Mutating a nanobody against an ABM domain-containing protein

The starting design is a nanobody that lays its three binding loops across helices and a strand of the target, an ABM domain-containing protein. All structures and changes in binding here are computed, not measured.

Target sequence: MTVVVTAVFTPKEGAFDDVVSALSPAIAEVHEEPGCILYAIHEAPNGQVVMIEKWENAELLDAHGAGDAVKRLNASLEGLLAEPVEVTRLAAIPAGTSAQGAL

Starting nanobody: QVQLQESGGGLVQAGGSLRLSCTASGRGVSDYARGWFRQAPGKEREFVATVSWSGSITDYADSVKGRFTISRDNAKNTVYLQMNSLKPEDTAVYYCAARGYGFGRDYSGYDYWGQGTQVTVSS

Predicted structure:
């Protein structure tokens, strides 16, 4: 069963560009990991960085969380965030067309 | 935020068993890892065990390997620590902790903490 994830990064004052710079190389690396369907960051109006992810299954998402890309990313983010990364795992509630009503 | 509640602590004789439970509640109950740390009187909080969201990845402190088993039931938002062959040196306050991002045993990476449950192992 596929898993959708949101991850919200809240930079400290003045650290937005540093957070984006830390995330960018990790994204390219994560795109090569088994089971990664989507892993993409977005700027929110309040200065947060919102990542939206999709994974083939929970086990491959677990492997991602334990993997080297996340370890390096966590090290790069040290001291840059005002609060812990807020991660939410989501299951789709499909509606409408399959292309438009589920991720 | 995630709120964690431990239960199952108590007094037990050496060689006995206890099972600790850690139930999560709050918005978006989700964690990359949920685990246990313990703190004996006069000592710093130390890592005990952790489990990934799916349960497929576990890690244990050397001092508890073979005696303690961590598991989870996501339908109940609960992580369990089965503690067998308990020793007096296992006496501590046991804290449930959740890691919102990434997997590891470093306690600085654990973002959410319970209030703790006392485990006392008498000789």
């Amino acid at each position: 069963m596929t898993v959708v994830v949101t991850a919200v990064f809240t930079p400290k004052e003045g650290a937005f560009d540093d957070v984006v710079s830390a995330l960018s190389p990790a994204i390219a690396e994560v795109h090569e990991e088994p089971g990664c369907i989507l892993y993409a960051i977005h700027e929110a109006p309040n200065g947060q960085v919102v990542m939206i992810e999709k994974w083939e299954n929970a086990e491959l998402l677990d492997a991602h969380g334990a993997g080297d890309a996340v370890k390096r990313l966590n090290a790069s983010l040290e001291g840059l965030l005002a609060e812990p990364v807020e991660v939410t795992r989501l299951a789709a509630i499909p509606a409408g067309t399959s292309a438009q009503g589920a991720l | 935020q995630v709120q964690l509640q431990e239960s199952g602590g108590g007094l037990v004789q050496a060689g006995g068993s206890l099972r600790l439970s850690c139930t999560a509640s709050g918005r978006g109950v989700s964690d990359y890892a949920r685990g246990w740390f313990r703190q004996a009187p006069g000592k710093e909080r130390e890592f005990v065990a952790t489990v990934s969201w799916s349960g497929s990845i576990t890690d244990y402190a050397d001092s508890v390997k073979g005696r303690f088993t961590i598991s989870r039931d996501n339908a109940k938002n609960t992580v369990y620590l089965q503690m067998n062959s308990l020793k007096p040196e296992d006496t501590a306050v046991y804290y449930c902790a959740a890691r919102g991002y990434g997997f590891g045993r470093d306690y600085s990476g654990y973002d959410y903490w319970g209030q703790g449950t006392q485990v006392t192992v008498s000789s």

Numbering runs sequentially along each chain, not by an antibody scheme. In CDR1, Ser30 hydrogen-bonds to the backbone of target Arg89, and Tyr32 rests on target Gly65 and Val87. In CDR2, Ser52, Ser54 and Ile57 gather around target Asp62, while Trp53 leans on target Arg89. In CDR3, Tyr101 lies in a largely hydrophobic patch, Phe103 meets target Gly65 and Ala66, and Asp111 touches target Pro84. Mutations always refer to the binder, and each variant is made from, and compared with, the running best.

1. In CDR1, Gly28 grazes target Val87 and Ala33 has no stable contact. Does predicted binding survive G28T + A33P intact? Yes, it stays about level, and the start remains the running best. Thr28 only brushes target Val87 and Thr88, and Pro33 target Arg89. Binder Tyr32 trades packing on target Gly65 for a hydrogen bond to Val87's backbone, and binder Trp53 gains packing, apparently to little net effect.

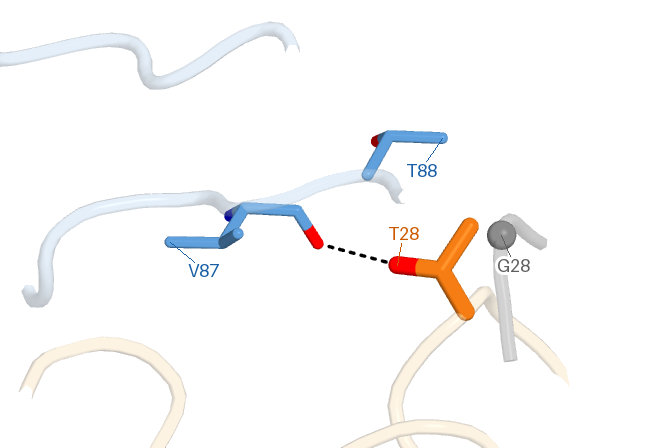
G28T beside target Val87 and Thr88, with the old side chain gray, the new one orange and target residues blue. Dashes in these pictures mark polar contacts in a single prediction; the description keeps to bonds found in a majority of the models.

2. Gly28 again skims target Val87, and Asp31 skims target Arg89. Assume G28N + D31S were introduced: is binding predicted to drop? Yes, and the variant is set aside. Asn28 hydrogen-bonds to target Glu86 and Thr88, and Ser31 to Arg89. However, binder Tyr32 loses its packing on target Gly65 and Val87, and binder Ser54 leaves target Ala58, which may outweigh the new bonds.

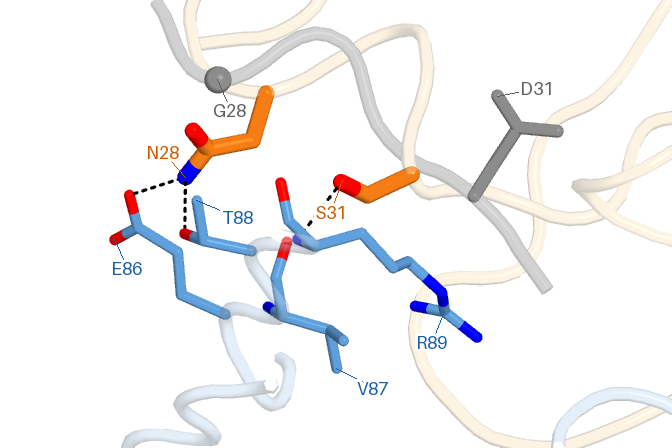
G28N + D31S with target Glu86, Val87, Thr88 and Arg89.

3. Ser30 bonds to the backbone of target Arg89, while Ser54 bonds to target Asp62 through both side chain and backbone. Does S30D + S54R weaken the modelled interaction? Yes, severely, and no reliable pose emerges. Arginine might seem a natural partner for aspartate, but it is probably too long for a serine's close fit. Asp30 may also contribute.

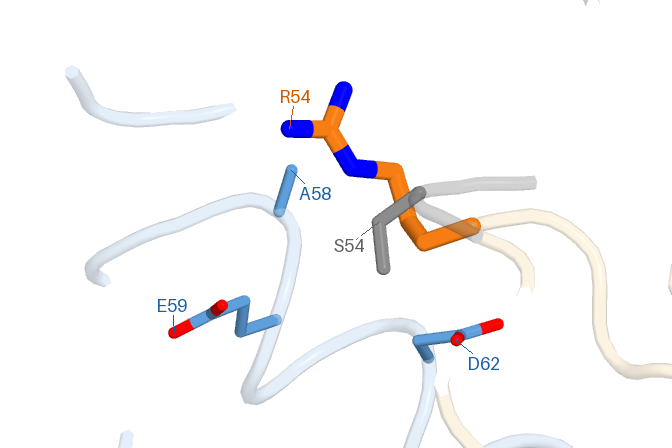
S54R with target Ala58, Glu59 and Asp62.

4. Ser52 hydrogen-bonds to target Asp62; Phe103 rests on target Ala66 and bonds to Gly65, backbone to backbone. Would the nanobody be expected to bind better or worse after S52L + F103Y? Far worse, with no dependable placement. Leucine cannot replace the hydroxyl that serves the carboxylate, a plausible cause, though Tyr103 is not cleared.

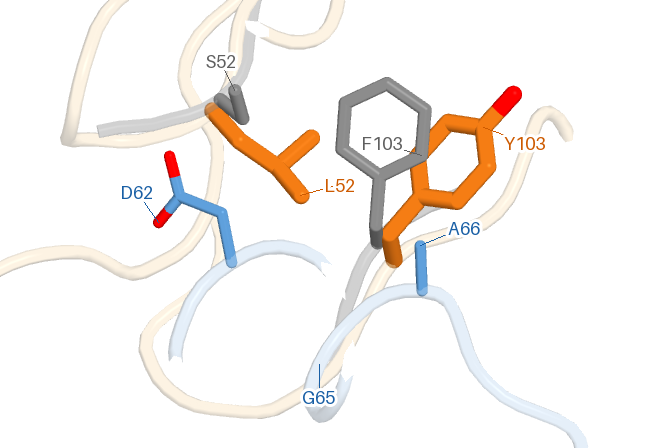
S52L + F103Y with target Asp62, Gly65 and Ala66.

5. Gly55 brushes target Asp62. Tyr101 hydrogen-bonds to target Tyr39 and packs against Val70, Leu73, Asn74, Val85 and Val87. Might G55S + Y101L make a weaker binder in the model? Not weaker but stronger, and this becomes the running best. Ser55 still only brushes Asp62. Leu101 packs on target Val70 and Asn74 and bonds to Asn74 through its backbone, while binder Tyr32 gains target Leu61 and His64. The smaller side chain may let CDR3 settle better, although neither mutation is tested alone.

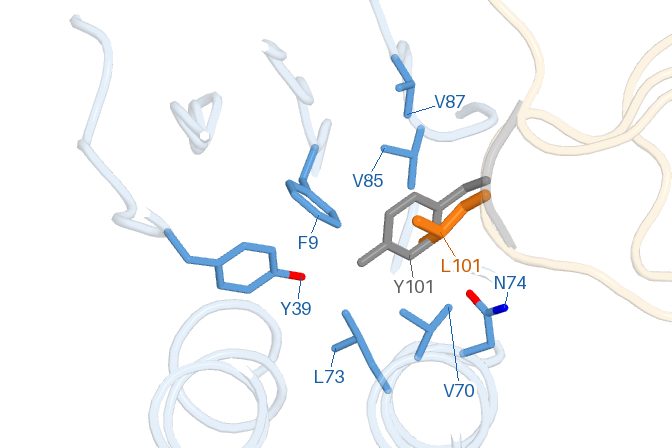
Y101L with target Phe9, Tyr39, Val70, Leu73, Asn74, Val85 and Val87.

6. Tyr32 now lies against target Leu61, His64, Gly65 and Val87, and Ser54 still holds target Asp62. Does predicted binding survive Y32F + S54R? No, it falls sharply, and the pose becomes uncertain. This second setback with Arg54 casts suspicion on it, but the missing tyrosine hydroxyl could matter too.

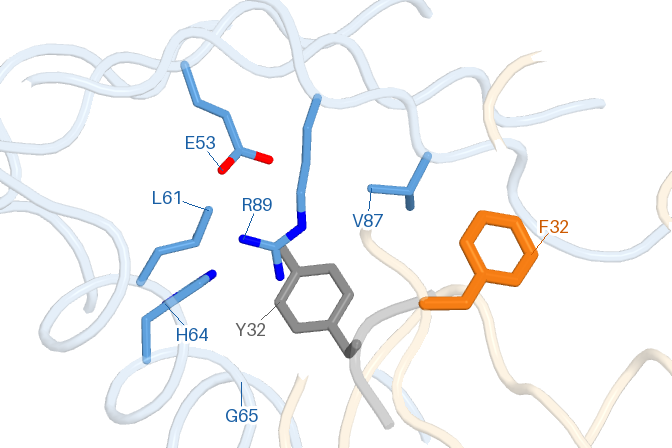
Y32F, overlaid on the earlier pose, with target Glu53, Leu61, His64, Gly65, Val87 and Arg89.

7. Asp31 scarcely reaches target Arg89, and Ala33 has no lasting contact. With D31S + A33P introduced, is binding predicted to drop? No, it is predicted to rise, and both mutations carry forward. Ser31 packs on Arg89 and bonds to it through its own backbone, as binder Ser30 lets go. Binder Tyr32 leaves target Leu61 and bonds to Val87's backbone. Pro33 only grazes Arg89, but may stiffen CDR1 along the strand. Each mutation appeared earlier without a gain, so context seems to matter.

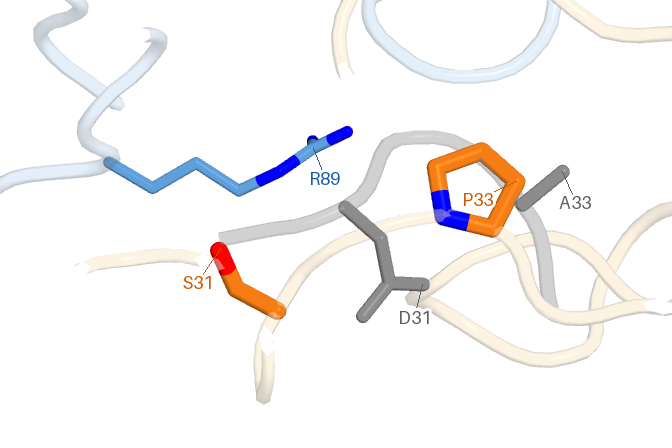
D31S + A33P with target Arg89, the old binder overlaid on the new pose.

8. Ser31 holds target Arg89, Ser55 grazes target Asp62, Ser56 bonds to Asp62 and touches Glu59, and Leu101 sits on target Val70, Asn74 and Val85. Does S31N + S55G + S56G + L101Y weaken the predicted interaction? Yes, greatly. Asn31 keeps the Arg89 contacts, and Tyr101 regains target Tyr39 but loses the Asn74 bond. Both glycines merely skim Asp62, and binder Ser54 loses its backbone bond to it. A looser CDR2 is one likely contributor.

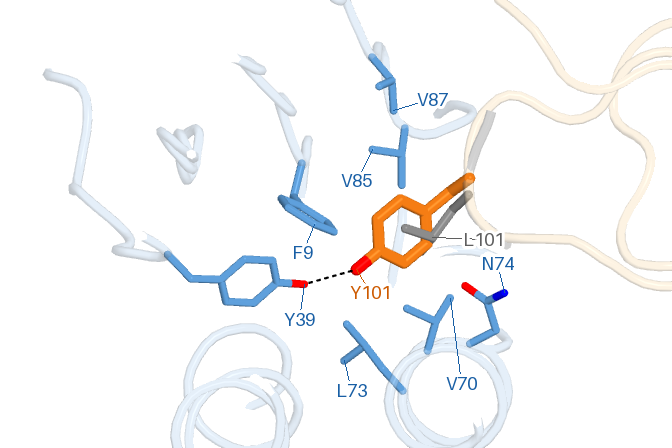
L101Y with target Phe9, Tyr39, Val70, Leu73, Asn74, Val85 and Val87.

9. Ser31 lies against target Arg89, and Ile57 against target Asp62. Would modelled binding be better or worse after S31T + I57T? Much worse, with no trustworthy pose. Threonine's branch could crowd the strand at 31, while its smaller size could leave a gap at 57, but the contacts cannot settle this.

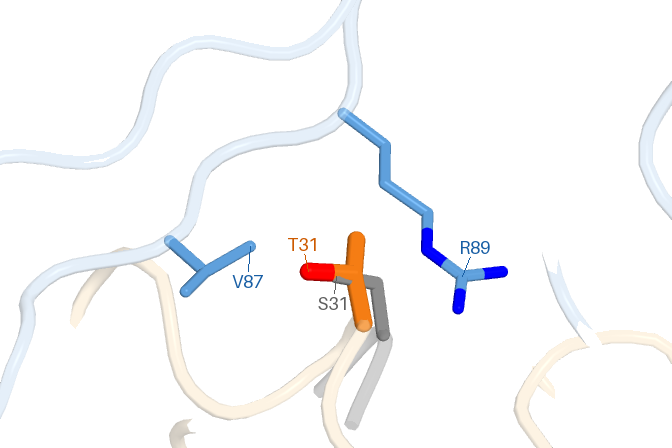
S31T with target Val87 and Arg89.

10. Ser56 touches target Glu59 and bonds to Asp62; Gly102 lightly meets target Gly65, Val70 and Asn74. Might S56F + G102N give a weaker binder in the model? Yes, a much weaker one. Phe56 keeps the Glu59 packing but has no hydroxyl for Asp62. Asn102 presses on Gly65 and Val70, perhaps crowding a spot that suits glycine. Extra packing need not mean a better fit.

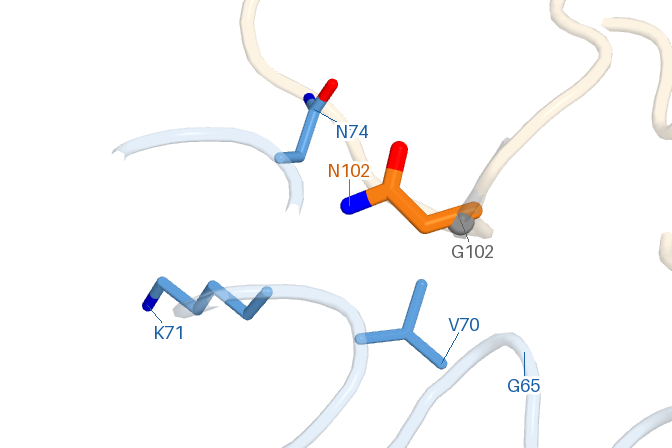
G102N with target Gly65, Val70, Lys71 and Asn74.

11. Ser56 bonds to target Asp62, and Gly100 just reaches target Val87. Does predicted binding come through S56A + G100R intact? No, it weakens drastically, leaving no credible pose. Alanine removes the hydroxyl and arginine brings bulk and charge beside a hydrophobic residue; either could be responsible.

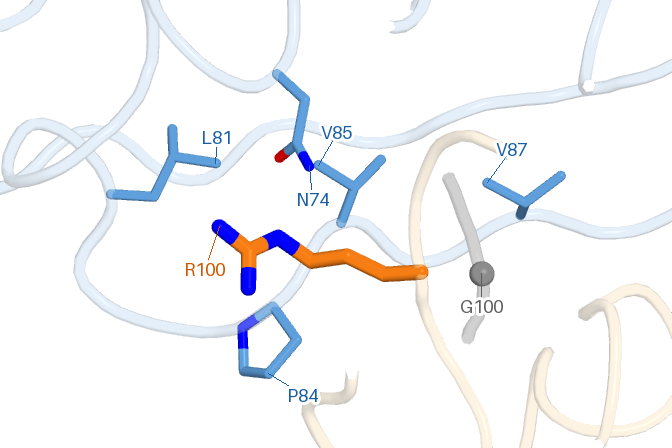
G100R with target Asn74, Leu81, Pro84, Val85 and Val87.

12. Tyr32 packs on target Val87 and bonds to its backbone, and Gly100 grazes the same valine. Assuming Y32F + G100L, is binding predicted to drop? Yes, steeply, and the binder cannot be placed with confidence. Both mutations add hydrophobicity, but Phe32 lacks a hydrogen-bonding side chain, and position 100 may have no room for one as large as leucine's.

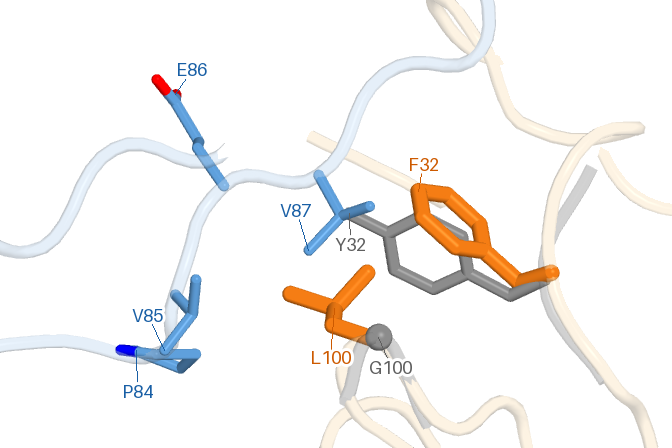
Y32F + G100L with target Pro84, Val85, Glu86 and Val87.

13. Tyr32 holds target Val87, while Ser55 sits at the fringe of target Asp62. Does Y32D + S55D weaken the computed interaction? Yes, by a wide margin. Asp32 keeps no stable contact, and Asp55 only brushes Asp62. Losing the ring and setting like charges close together probably both cost something.

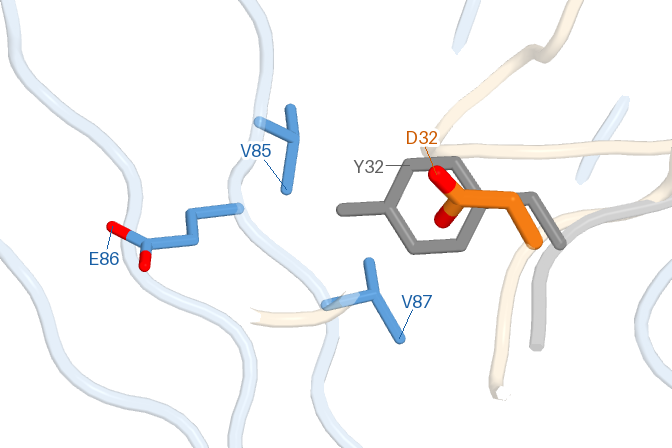
Y32D with target Val85, Glu86 and Val87.

14. Ser31 binds target Arg89, Ser54 and Ser56 bond to target Asp62, and Leu101 covers target Val70, Asn74 and Val85. Is better or worse binding expected after S31D + S54Y + S56G + L101Y? Far worse, with no reliable pose. Two serines serving Asp62 disappear as positions 31 and 101 revert, so the blame cannot be divided.

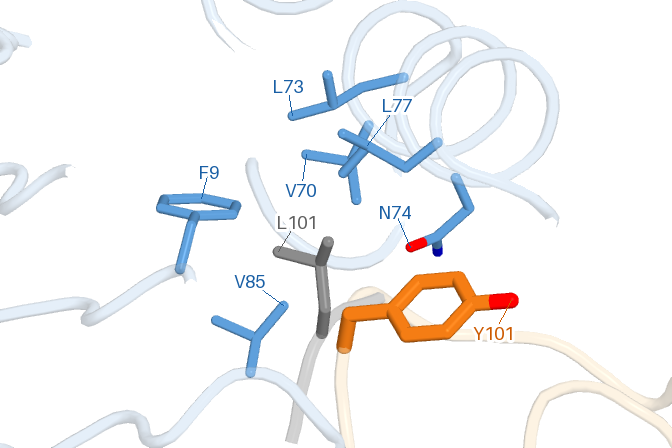
L101Y, overlaid on the earlier pose, with target Phe9, Val70, Leu73, Asn74, Leu77 and Val85.

15. Tyr32 grips target Val87, Pro33 skims target Arg89, Trp53 lies on target Ala58 and Arg89, and Ser56 bonds to target Asp62. Might Y32N + P33W + W53Q + S56Y lower predicted affinity? Yes, heavily, and the placement is uncertain. Two packing rings go and two small residues become bulky, which probably spoils the shape match.

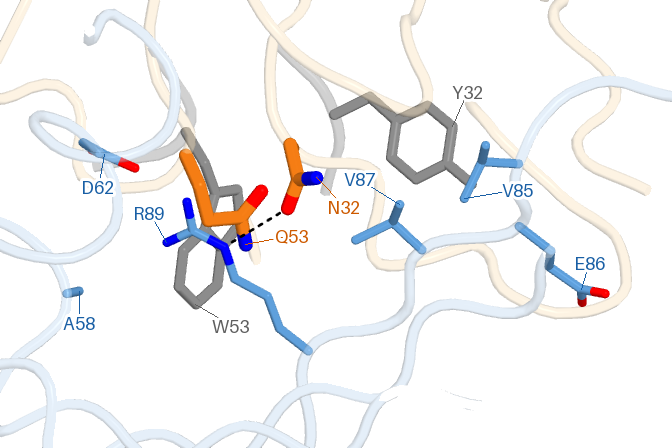
Y32N + W53Q with target Ala58, Asp62, Val85, Glu86, Val87 and Arg89.

16. Ser54 touches target Ala58 and bonds to Asp62; Leu101 rests on target Val70, Asn74 and Val85. Does modelled binding survive S54G + L101K? No, it declines sharply, without a convincing pose. Glycine adds no bulk but loses the hydroxyl, and lysine's charge likely sits poorly among valines.

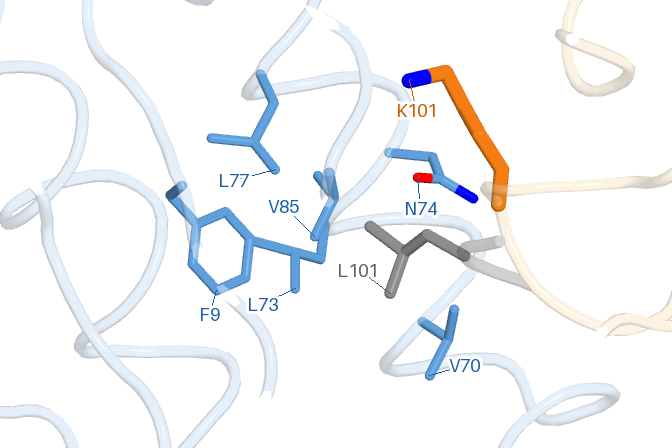
L101K, overlaid on the earlier pose, with target Phe9, Val70, Leu73, Asn74, Leu77 and Val85.

17. Tyr32 holds target Val87 and Ser52 target Asp62; Gly102 skims target Gly65, Val70 and Asn74, and Phe103 meets target Gly65 and Ala66. Given Y32L + S52Y + G102L + F103R, is binding predicted to drop? Yes, a long way, and no dependable pose remains. All three loops change, with added bulk at 52 and 102 among several plausible causes.

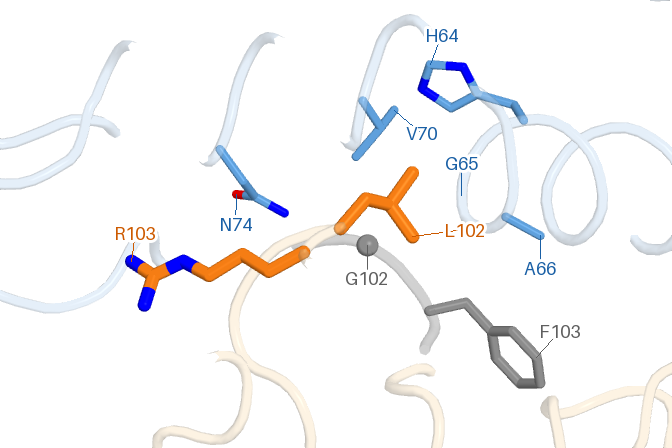
G102L + F103R, overlaid on the earlier pose, with target His64, Gly65, Ala66, Val70 and Asn74.

18. Ser31 bonds to target Arg89, and Phe103 pairs with target Gly65 and rests on Ala66. Does S31N + F103Y weaken the predicted interaction? Yes, markedly. Tyr103 preserves the backbone bond and packs on both residues, while Asn31 only grazes target Thr88 and Arg89. The lost Arg89 bond may matter, but Asn31 kept it in variant 8, so the cause is unclear.

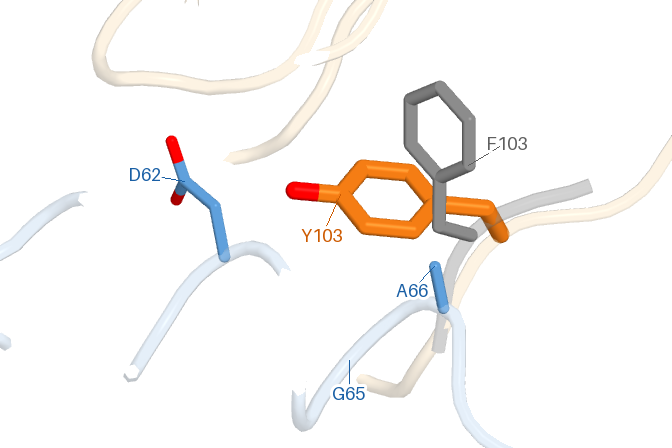
F103Y with target Asp62, Gly65 and Ala66.

19. Gly28 grazes target Val87 and Arg99 target Asn74, while Thr58 in CDR2 and Gly109 in CDR3 have no stable contact. Would the nanobody be expected to bind better or worse after G28N + T58I + R99M + G109L? Better, making this the running best. Asn28 bonds to target Glu86 and Thr88, and Leu109 packs on target Asn74. Ile58 and Met99 make no lasting contact, and binder Trp53 leaves target Ala58. The interface probably gains by widening. Asn28 made the same bonds in variant 2, but here Tyr32 stays on Val87.

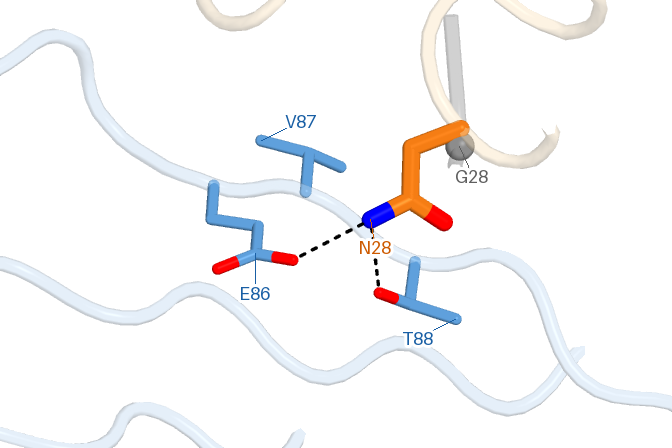
G28N with target Glu86, Val87 and Thr88.

Variant 19 is the best overall, with a confidently modelled interface and far better predicted binding than the start. It carries G28N + D31S + A33P + G55S + T58I + R99M + Y101L + G109L.

Final nanobody: QVQLQESGGGLVQAGGSLRLSCTASGRNVSSYPRGWFRQAPGKEREFVATVSWSSSIIDYADSVKGRFTISRDNAKNTVYLQMNSLKPEDTAVYYCAAMGLGFGRDYSLYDYWGQGTQVTVSS

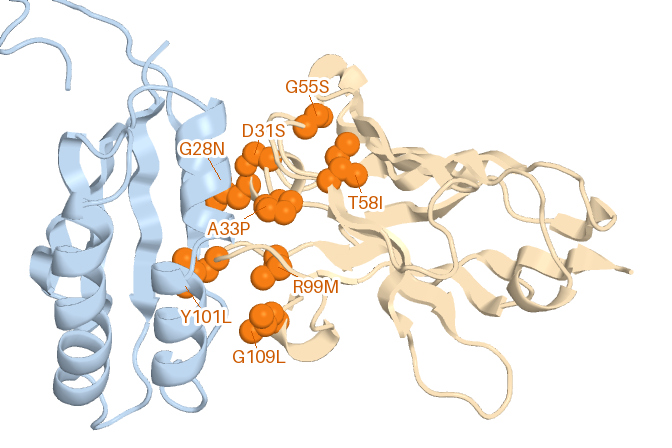
The whole final complex, with the target pale blue, the binder pale orange and side chains that differ from the start as orange spheres.

Since mutations always came in groups, what this target wants is an inference. Around target Asp62, the predictions favor small hydroxyl side chains at binder positions 52, 54 and 56, with Ile57 packing alongside. Along the target strand from Glu86 to Arg89, they favor hydrogen-bonding Asn28, compact Ser31 and the rings of Tyr32 and Trp53, with Pro33 perhaps steadying CDR1. Against target Val70, Asn74 and Val85, they favor a medium-sized hydrophobic residue, Leu101, flanked by glycines and joined at Asn74 by Leu109. Phe103 retains the backbone pairing with target Gly65.

The predictions disfavor variants that replace the serines bonding to Asp62, put an acid beside it, remove Tyr32, enlarge Gly100 or Gly102, or place a charge at 101. They favor new contacts that leave the existing anchors in place.